Engineer: How does a nanobody grip a helical surface where greasy methionine, isoleucine and leucine side chains lie among charged ones? The target is large ribosomal subunit protein uL29 from Katanobacteria.

Target sequence: MELKEIRNKSIEELNETVKDLKKQIEDSMEGIILGKDKNLRKVRAIRKDLARVLTVKNEQEKENSIVKNEEESE

Starting nanobody: QVQLVESGGGLVQTGDSLRLSCAASGRTSSLFGMGWFRQAPGKERELVAAIIVTFDFAYYADFAKGRFTISRDNAKNMLYLRMSSLKPEDTAVYYCAAADEQGNLTNPENYDYWGQGTQVTVSS

Predicted complex (target, then binder):
Amino acid sequence: MELKEIRNKSIEELNETVKDLKKQIEDSMEGIILGKDKNLRKVRAIRKDLARVLTVKNEQEKENSIVKNEEESE
Amino acid sequence: QVQLVESGGGLVQTGDSLRLSCAASGRTSSLFGMGWFRQAPGKERELVAAIIVTFDFAYYADFAKGRFTISRDNAKNMLYLRMSSLKPEDTAVYYCAAADEQGNLTNPENYDYWGQGTQVTVSS
Repeated sequence: MELKEIRNKSIEELNETVKDLKKQIEDSMEGIILGKDKNLRKVRAIRKDLARVLTVKNEQEKENSIVKNEEESE
Repeated sequence: QVQLVESGGGLVQTGDSLRLSCAASGRTSSLFGMGWFRQAPGKERELVAAIIVTFDFAYYADFAKGRFTISRDNAKNMLYLRMSSLKPEDTAVYYCAAADEQGNLTNPENYDYWGQGTQVTVSS
């Protein structure tokens, strides 16, 4: 998942993406514990995507706070 | 090539808490997983909890969820099992185990190294 694609998402879309990625990680790790899945590289990739999504979400929350404060000052 | 030594077992009352410890030594840097198993008289050895060493992800048997916590201290090569709200049916010998290779961590046959076991007895 590219950073630009993530940056085009709304806050609502980012929240859903976080939930989906967390679920994918949990399901994959359980599969690895149970011996149903061997693909640790996939889990590492999903965790990397989750970190990127969380970074963008934090940036948007900061930007929304800045815009809101500027509107109030005017 | 990995040695495991359990400690912390004993006789406790229903409702008590107890922490089991497992000291690991030897070639521990290549382990895939570690876990706690228990065996009550007349029963087969069963999983209590397992952890994948590199991902800090824990898996619990249904009877352990909400009452037991597995944790690992990588710097000290220690594995822990904190047990709370203990019941007489938790009475068993508890074993620390470690696996070199990826596999089903709920299956005792996939573990290469075992401790001696520590007895936990929960009186009513």

Analyst: It has to cover the nonpolar side chains without stranding charges. All structures and binding outcomes here are computed, not measured. Numbering is sequential along each chain, with no antibody scheme.

At the start, the binder's CDR2 lies against the target's helices around Met29, Ile33 and Leu40, while CDR1 touches Ile32. CDR3 hydrogen-bonds to the target backbone at Ile33, Leu34 and Asp37.

Engineer: Take I52T in CDR2. The binder's Ile52 packs against the target's Met29, Ile32 and Ile33. What happens?

Analyst: Predicted affinity increases, and this becomes the running best. Thr52 keeps Met29 and Ile33 but lets go of Ile32. A smaller branched side chain may fit more comfortably, though the contacts alone don't explain the gain.

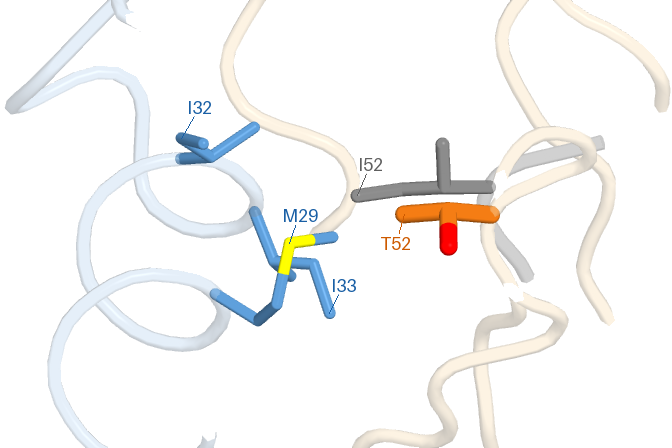
I52T beside the target's Met29, Ile32 and Ile33, with the old side chain gray, the new one orange and target residues blue. Only one of the repeated predictions is pictured each time, with dashes for its possible hydrogen bonds; the text goes by what most predictions agree on, which may be fewer bonds.

Engineer: What about Y59F? Tyr59, in CDR2, rests on the target's Glu30, Ile33 and Leu34.

Analyst: It scores level with the running best, so Tyr59 stays. Phenylalanine touches the same residues, suggesting that the hydroxyl contributes little.

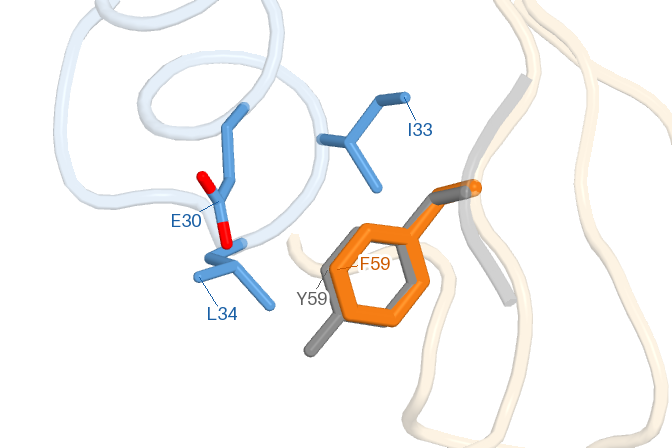
Y59F with the target's Glu30, Ile33 and Leu34.

Engineer: Now F57Y with G103D. In the running best, CDR2's Phe57 contacts the target's Glu26 and Met29, while CDR3's Gly103 grazes Ile32, Ile33 and Gly35.

Analyst: Predicted affinity is essentially unchanged, and neither is kept. Tyr57 adds contact with Ile33, while Asp103 remains marginal, perhaps leaving its charge in water.

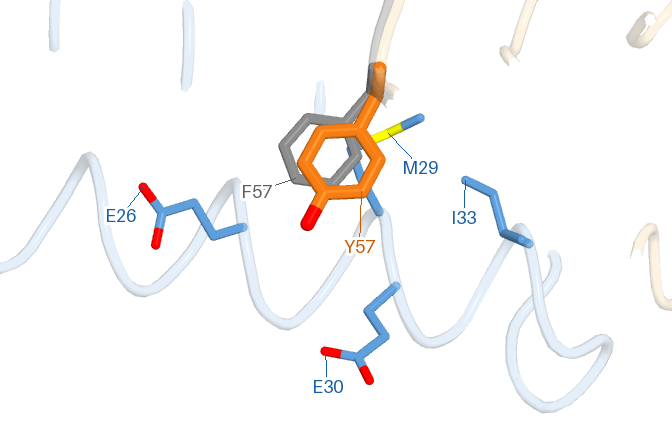
F57Y with the target's Glu26, Met29, Glu30 and Ile33.

Engineer: And F57Y alone, at that same contact with Glu26 and Met29?

Analyst: The design scores about the same as the running best, which stands. Tyrosine touches the same target residues, so the added hydroxyl seems tolerated without being useful.

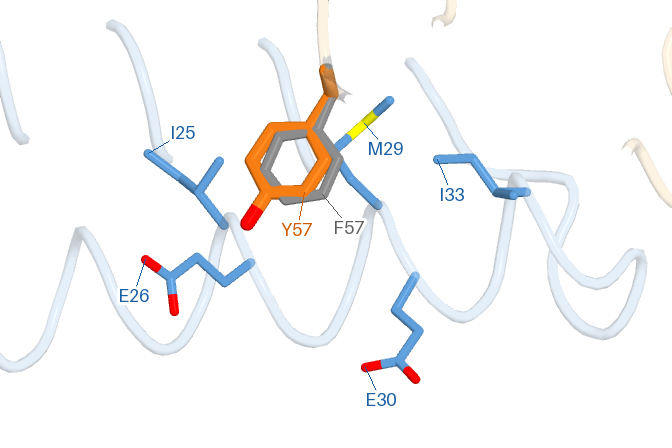
F57Y among the target's Ile25, Glu26, Met29, Glu30 and Ile33.

Engineer: How does Y59H fare, replacing the ring that lies on the target's Glu30, Ile33 and Leu34?

Analyst: It is predicted neither to stabilize nor to destabilize the complex, and is not kept. His59 retains only Ile33, so the contacts with Glu30 and Leu34 look dispensable.

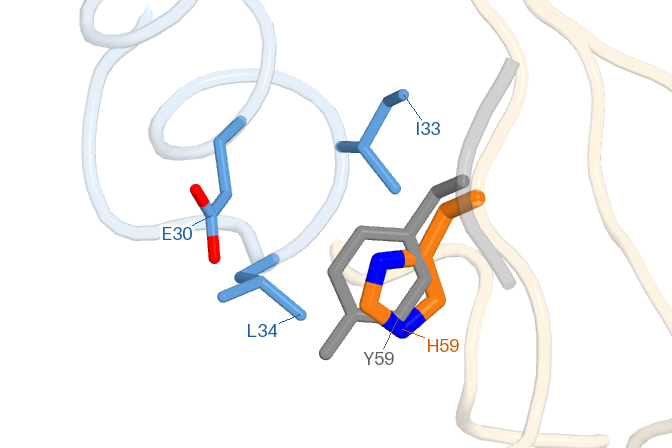
Y59H near the target's Glu30, Ile33 and Leu34.

Engineer: Consider T106V in CDR3. Thr106 only brushes the target's Ile33 and Leu34.

Analyst: Predicted affinity holds steady, and Thr106 stays. Valine is just as peripheral, so exchanging a hydroxyl for a methyl probably buries little extra surface.

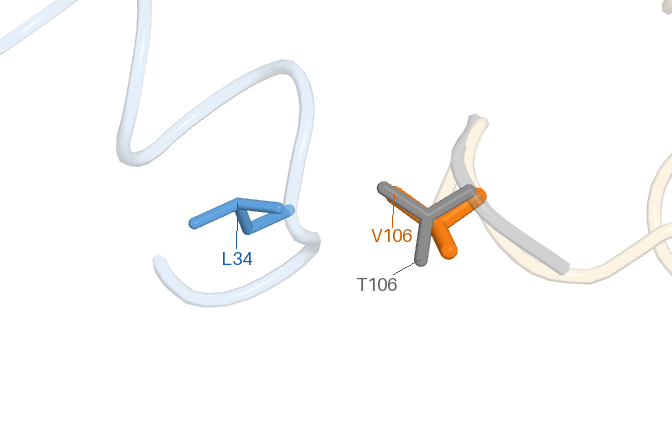
T106V beside the target's Leu34.

Engineer: What about F32L with G103E? The binder's Phe32, in CDR1, packs against the target's Ile32, and Gly103 skims Ile32, Ile33 and Gly35.

Analyst: This design scores far below the running best and is dropped. It has no reliably predicted binding arrangement, so new contacts can't be read. Losing the aromatic ring or crowding in a glutamate could be responsible. The earlier tolerance of Asp103 makes position 32 the likelier suspect, without settling it.

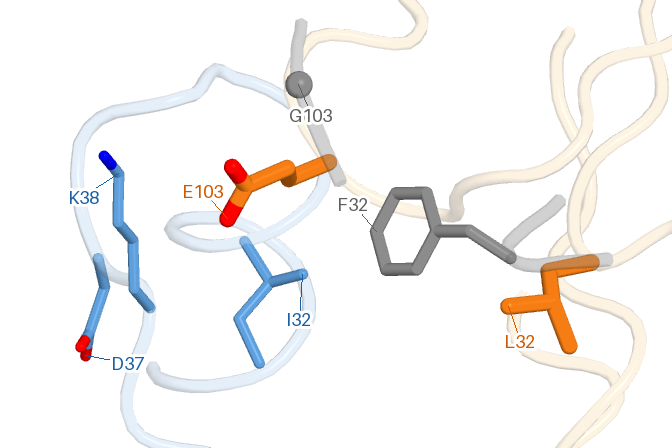
G103E and F32L with the target's Ile32, Asp37 and Lys38.

Engineer: Take T52Y with N104H. Thr52 touches the target's Met29 and Ile33. Asn104, in CDR3, packs against Leu34 and hydrogen-bonds to its backbone.

Analyst: The pair is predicted to destabilize the complex severely, and both are discarded. The nanobody can't be placed with confidence. Tyrosine may be too bulky where threonine fits, or histidine may not reproduce the asparagine's geometry.

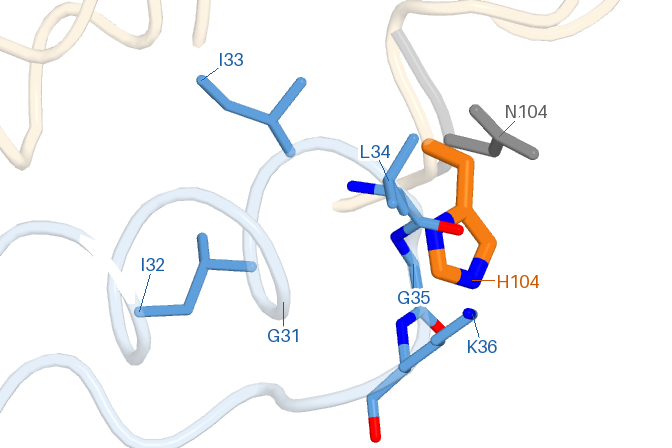
N104H, laid onto the earlier design's pose, beside the target's stretch from Gly31 to Lys36.

Engineer: And F55I with F57L? CDR2's Phe55 reaches the target's Met29, Leu40, Val43, Arg44 and Arg47, while Phe57 lies on Glu26 and Met29.

Analyst: Predicted affinity decreases sharply, so both phenylalanines stay. No dependable pose emerges. The replacements are still hydrophobic, which suggests that the breadth of a ring matters at one or both positions.

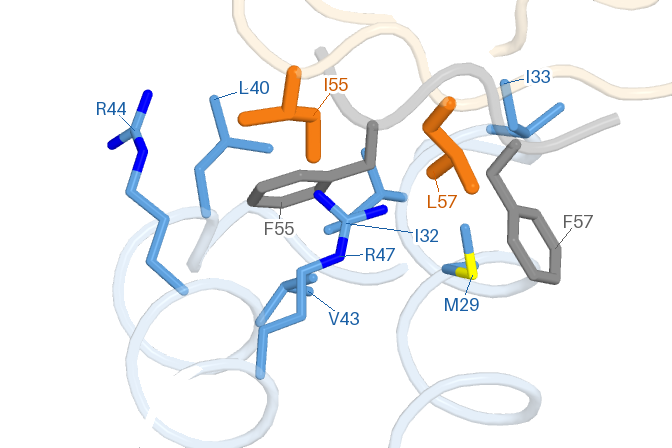
F55I and F57L with target residues including Met29, Ile33, Leu40, Val43, Arg44 and Arg47.

Engineer: What does T54P with F57Y do? Thr54, in CDR2, sits at the fringe of the target's Met29, Leu40 and Arg44, and Phe57 contacts Glu26 and Met29.

Analyst: It scores on a par with the running best, and neither is adopted. Pro54 settles against Leu40, and Tyr57 keeps the old contacts. That extra nonpolar packing apparently adds little.

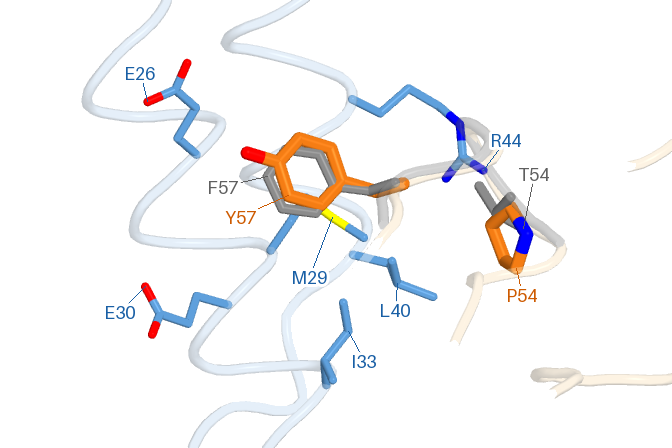
F57Y and T54P with the target's Glu26, Met29, Glu30, Ile33, Leu40 and Arg44.

Engineer: Now T54E with A58P, both in CDR2. Thr54 has those faint contacts with the target's Met29, Leu40 and Arg44, and Ala58 just grazes Ile33.

Analyst: Together they are predicted to stabilize the complex, and both join Thr52 in the running best. Glu54 packs against Arg44 and forms a salt bridge with it. Pro58 hardly touches Ile33 but may stiffen the binder's backbone. Either could contribute, and their shares can't be separated.

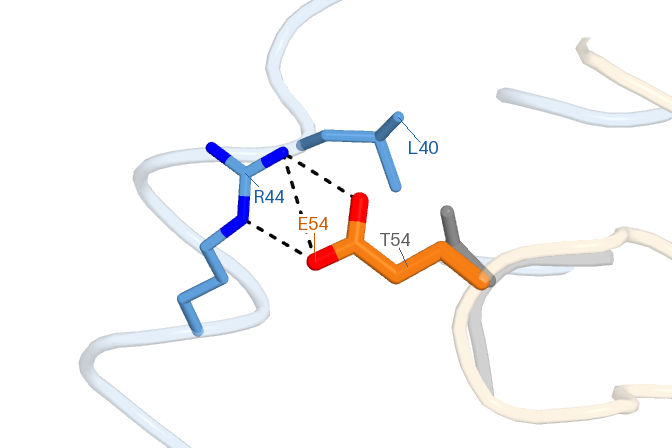
T54E with the target's Leu40 and Arg44.

Engineer: How about E54Y with F55R? Glu54 pairs with the target's Arg44, and Phe55 spans Met29, Leu40, Val43, Arg44 and Arg47.

Analyst: Predicted affinity decreases, so the running best stands. Tyr54 packs against Met29, Leu40 and Arg44 but offers no salt bridge. Arg55 keeps only Arg47, putting positive charges close together. Repulsion, the lost ion pair and the missing Phe55 ring could all play a part.

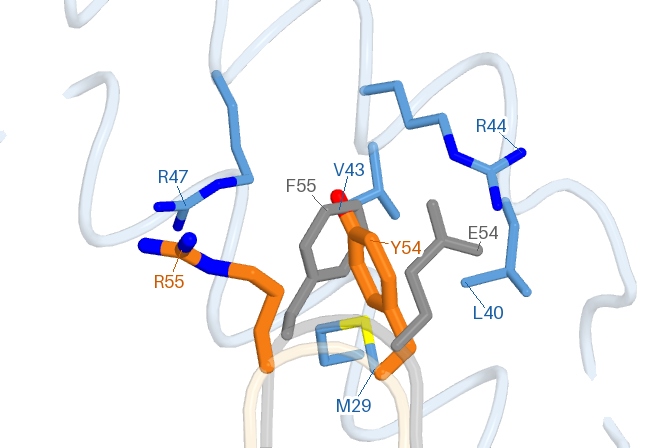
E54Y and F55R with the target's Met29, Leu40, Val43, Arg44 and Arg47.

Engineer: Consider S29D in CDR1. The binder's Ser29 has no persistent contact with the target.

Analyst: Predicted affinity stays about where it is, and Ser29 remains. Aspartate makes no lasting contact either, so its charge presumably finds no partner.

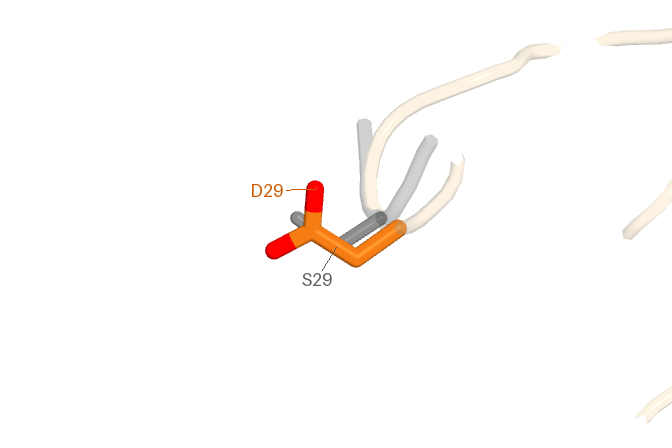
S29D, with no target residue close enough to be drawn.

Engineer: What about F32M, changing the binder's ring that rests on the target's Ile32?

Analyst: It scores below the running best and is set aside. Met32 loses Ile32 and only brushes Leu40, and the binder's Asn104 loses its hydrogen bond to Leu34. As a lone mutation, this shows that the predictions prefer phenylalanine here, perhaps because a rigid ring both covers Ile32 and supports CDR3.

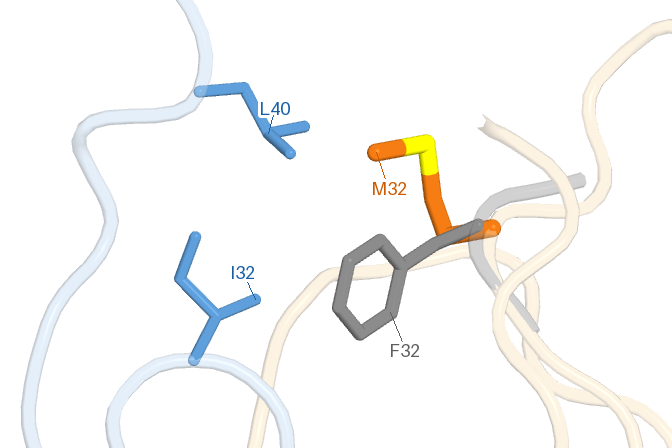
F32M with the target's Ile32 and Leu40.

Engineer: Take F57W with N104Y. Phe57 now contacts the target's Glu26, Met29 and Ile33, and Asn104 holds the Leu34 backbone.

Analyst: A large destabilization of the complex is predicted, and neither is kept. Trp57 touches Ile25, Glu26 and Met29, leaving Ile33. Tyr104 packs against Leu34 and Gly35 without the hydrogen bond. Both designs with a ring at 104 fare badly, but each carries another bulky mutation that could be the cause.

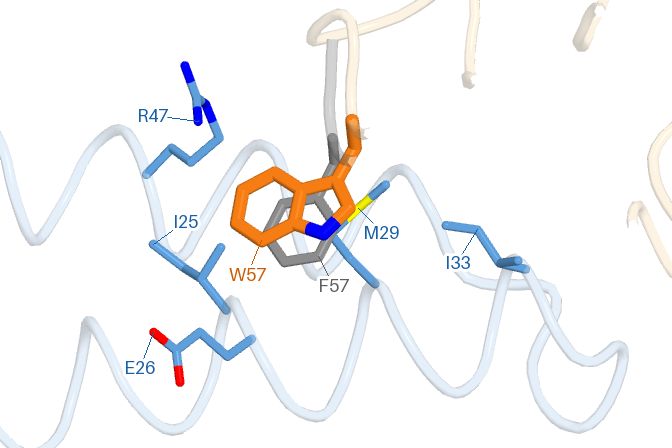
F57W with the target's Ile25, Glu26, Met29, Ile33 and Arg47.

Engineer: And P58V with L105I? Pro58 grazes the target's Ile33. Leu105, in CDR3, packs against Ile33 and shares a backbone-to-backbone hydrogen bond with it.

Analyst: The design scores far below the running best and is dropped. Ile105 preserves both interactions, while Val58 has no stable contact. Elsewhere, the binder's Thr52 loses Ile33 and its Gln102 gains the target's Ile32. These small shifts don't explain so large a fall, though losing proline's backbone restraint might.

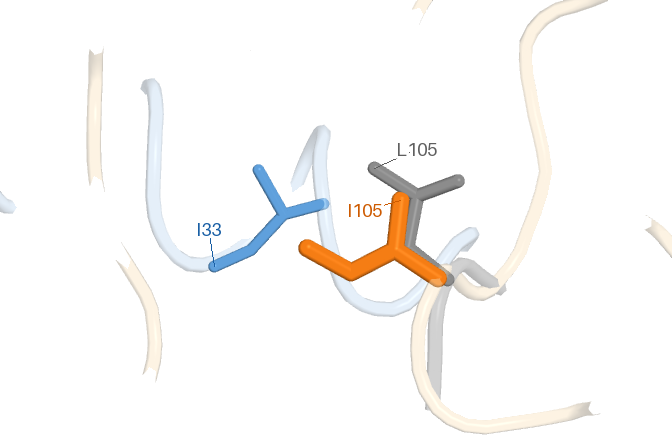
L105I beside the target's Ile33.

Engineer: What if L105I comes with Y59H? Leu105 holds the target's Ile33, and Tyr59 lies on Glu30, Ile33 and Leu34.

Analyst: Predicted affinity is much the same, so the running best stays. Ile105 keeps its interactions, and His59 touches only Ile33. The binder's Phe57 gains Ile25 and Gln102 gains Leu40, while Thr52 loses Ile33 and Asn104 loses its hydrogen bond. That bond is therefore not always needed. Tolerance of Ile105 here also points toward P58V as the likelier cause of the previous drop.

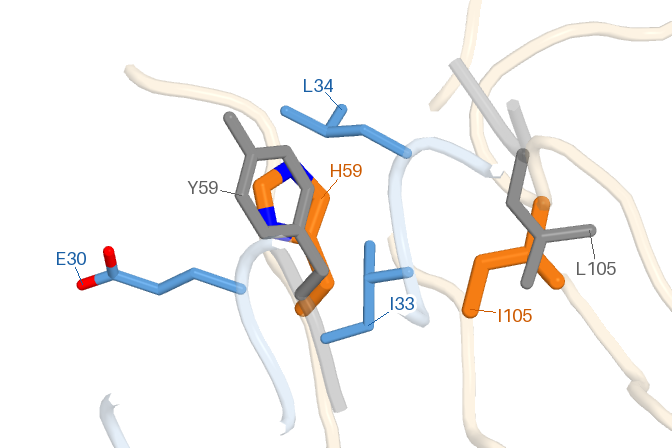
Y59H and L105I with the target's Glu30, Ile33 and Leu34.

Engineer: Now T52V with F57Y. Thr52 contacts the target's Met29 and Ile33, and Phe57 touches those and Glu26.

Analyst: This design scores above the running best and replaces it. Val52 and Tyr57 both pack against Met29 and Ile33. The binder's Gln102 gains Leu40, while Tyr59 loses Leu34 and Leu105 loses its packing on Ile33. Valine has threonine's shape without the hydroxyl, which may suit these nonpolar neighbours. F57Y alone was neutral in an earlier background, hinting at Val52, but neither mutation is isolated here.

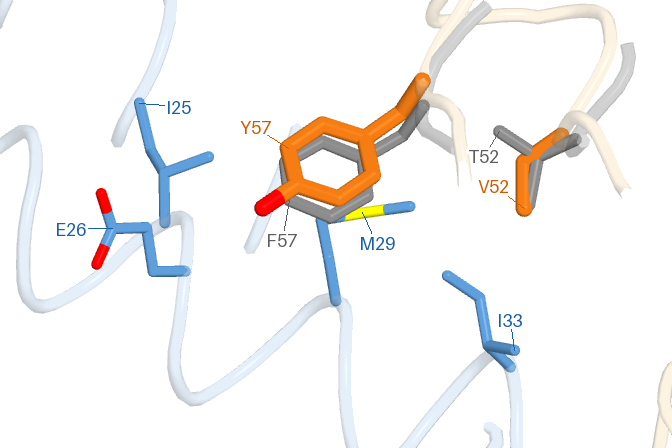
F57Y and T52V with the target's Ile25, Glu26, Met29 and Ile33.

Engineer: Which design is best overall?

Analyst: That last one, carrying I52V, T54E, F57Y and A58P. It scores far above the start, though its predicted interface is only moderately confident.

Final sequence: QVQLVESGGGLVQTGDSLRLSCAASGRTSSLFGMGWFRQAPGKERELVAAIVVEFDYPYYADFAKGRFTISRDNAKNMLYLRMSSLKPEDTAVYYCAAADEQGNLTNPENYDYWGQGTQVTVSS

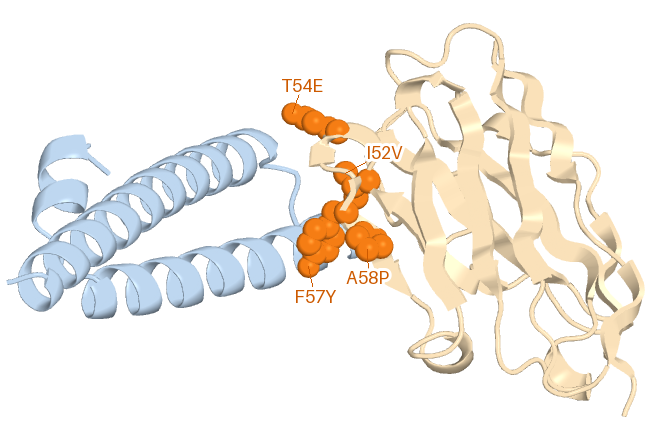
The whole final complex, with the target pale blue, the binder pale orange and the side chains that differ from the start as orange spheres.

Engineer: So what does this target want from a binder?

Analyst: The predictions favor aromatic cover for its hydrophobic surface: the binder's Phe32 on Ile32, Phe55 across Met29, Leu40, Val43 and the arginines at 44 and 47, and phenylalanine or tyrosine at 57 on Met29 and Ile33. Binder position 52 appears to suit a small branched side chain. Glu54, paired with the target's Arg44, is favored together with Pro58.

In CDR3, the best design keeps hydrogen bonds from Gln102, Asn104 and Leu105 to the target backbone at Asp37, Leu34 and Ile33, respectively. Binder positions 29, 59 and 106 tolerate the changes tried, without gain.

The predictions disfavor methionine at binder position 32. On the weaker evidence of paired mutations, they also argue against leucine there, aliphatic replacements at 55 and 57, positive charge beside the target's Arg47, rings at 52 or 104, tryptophan at 57, and exchanging Pro58 for valine.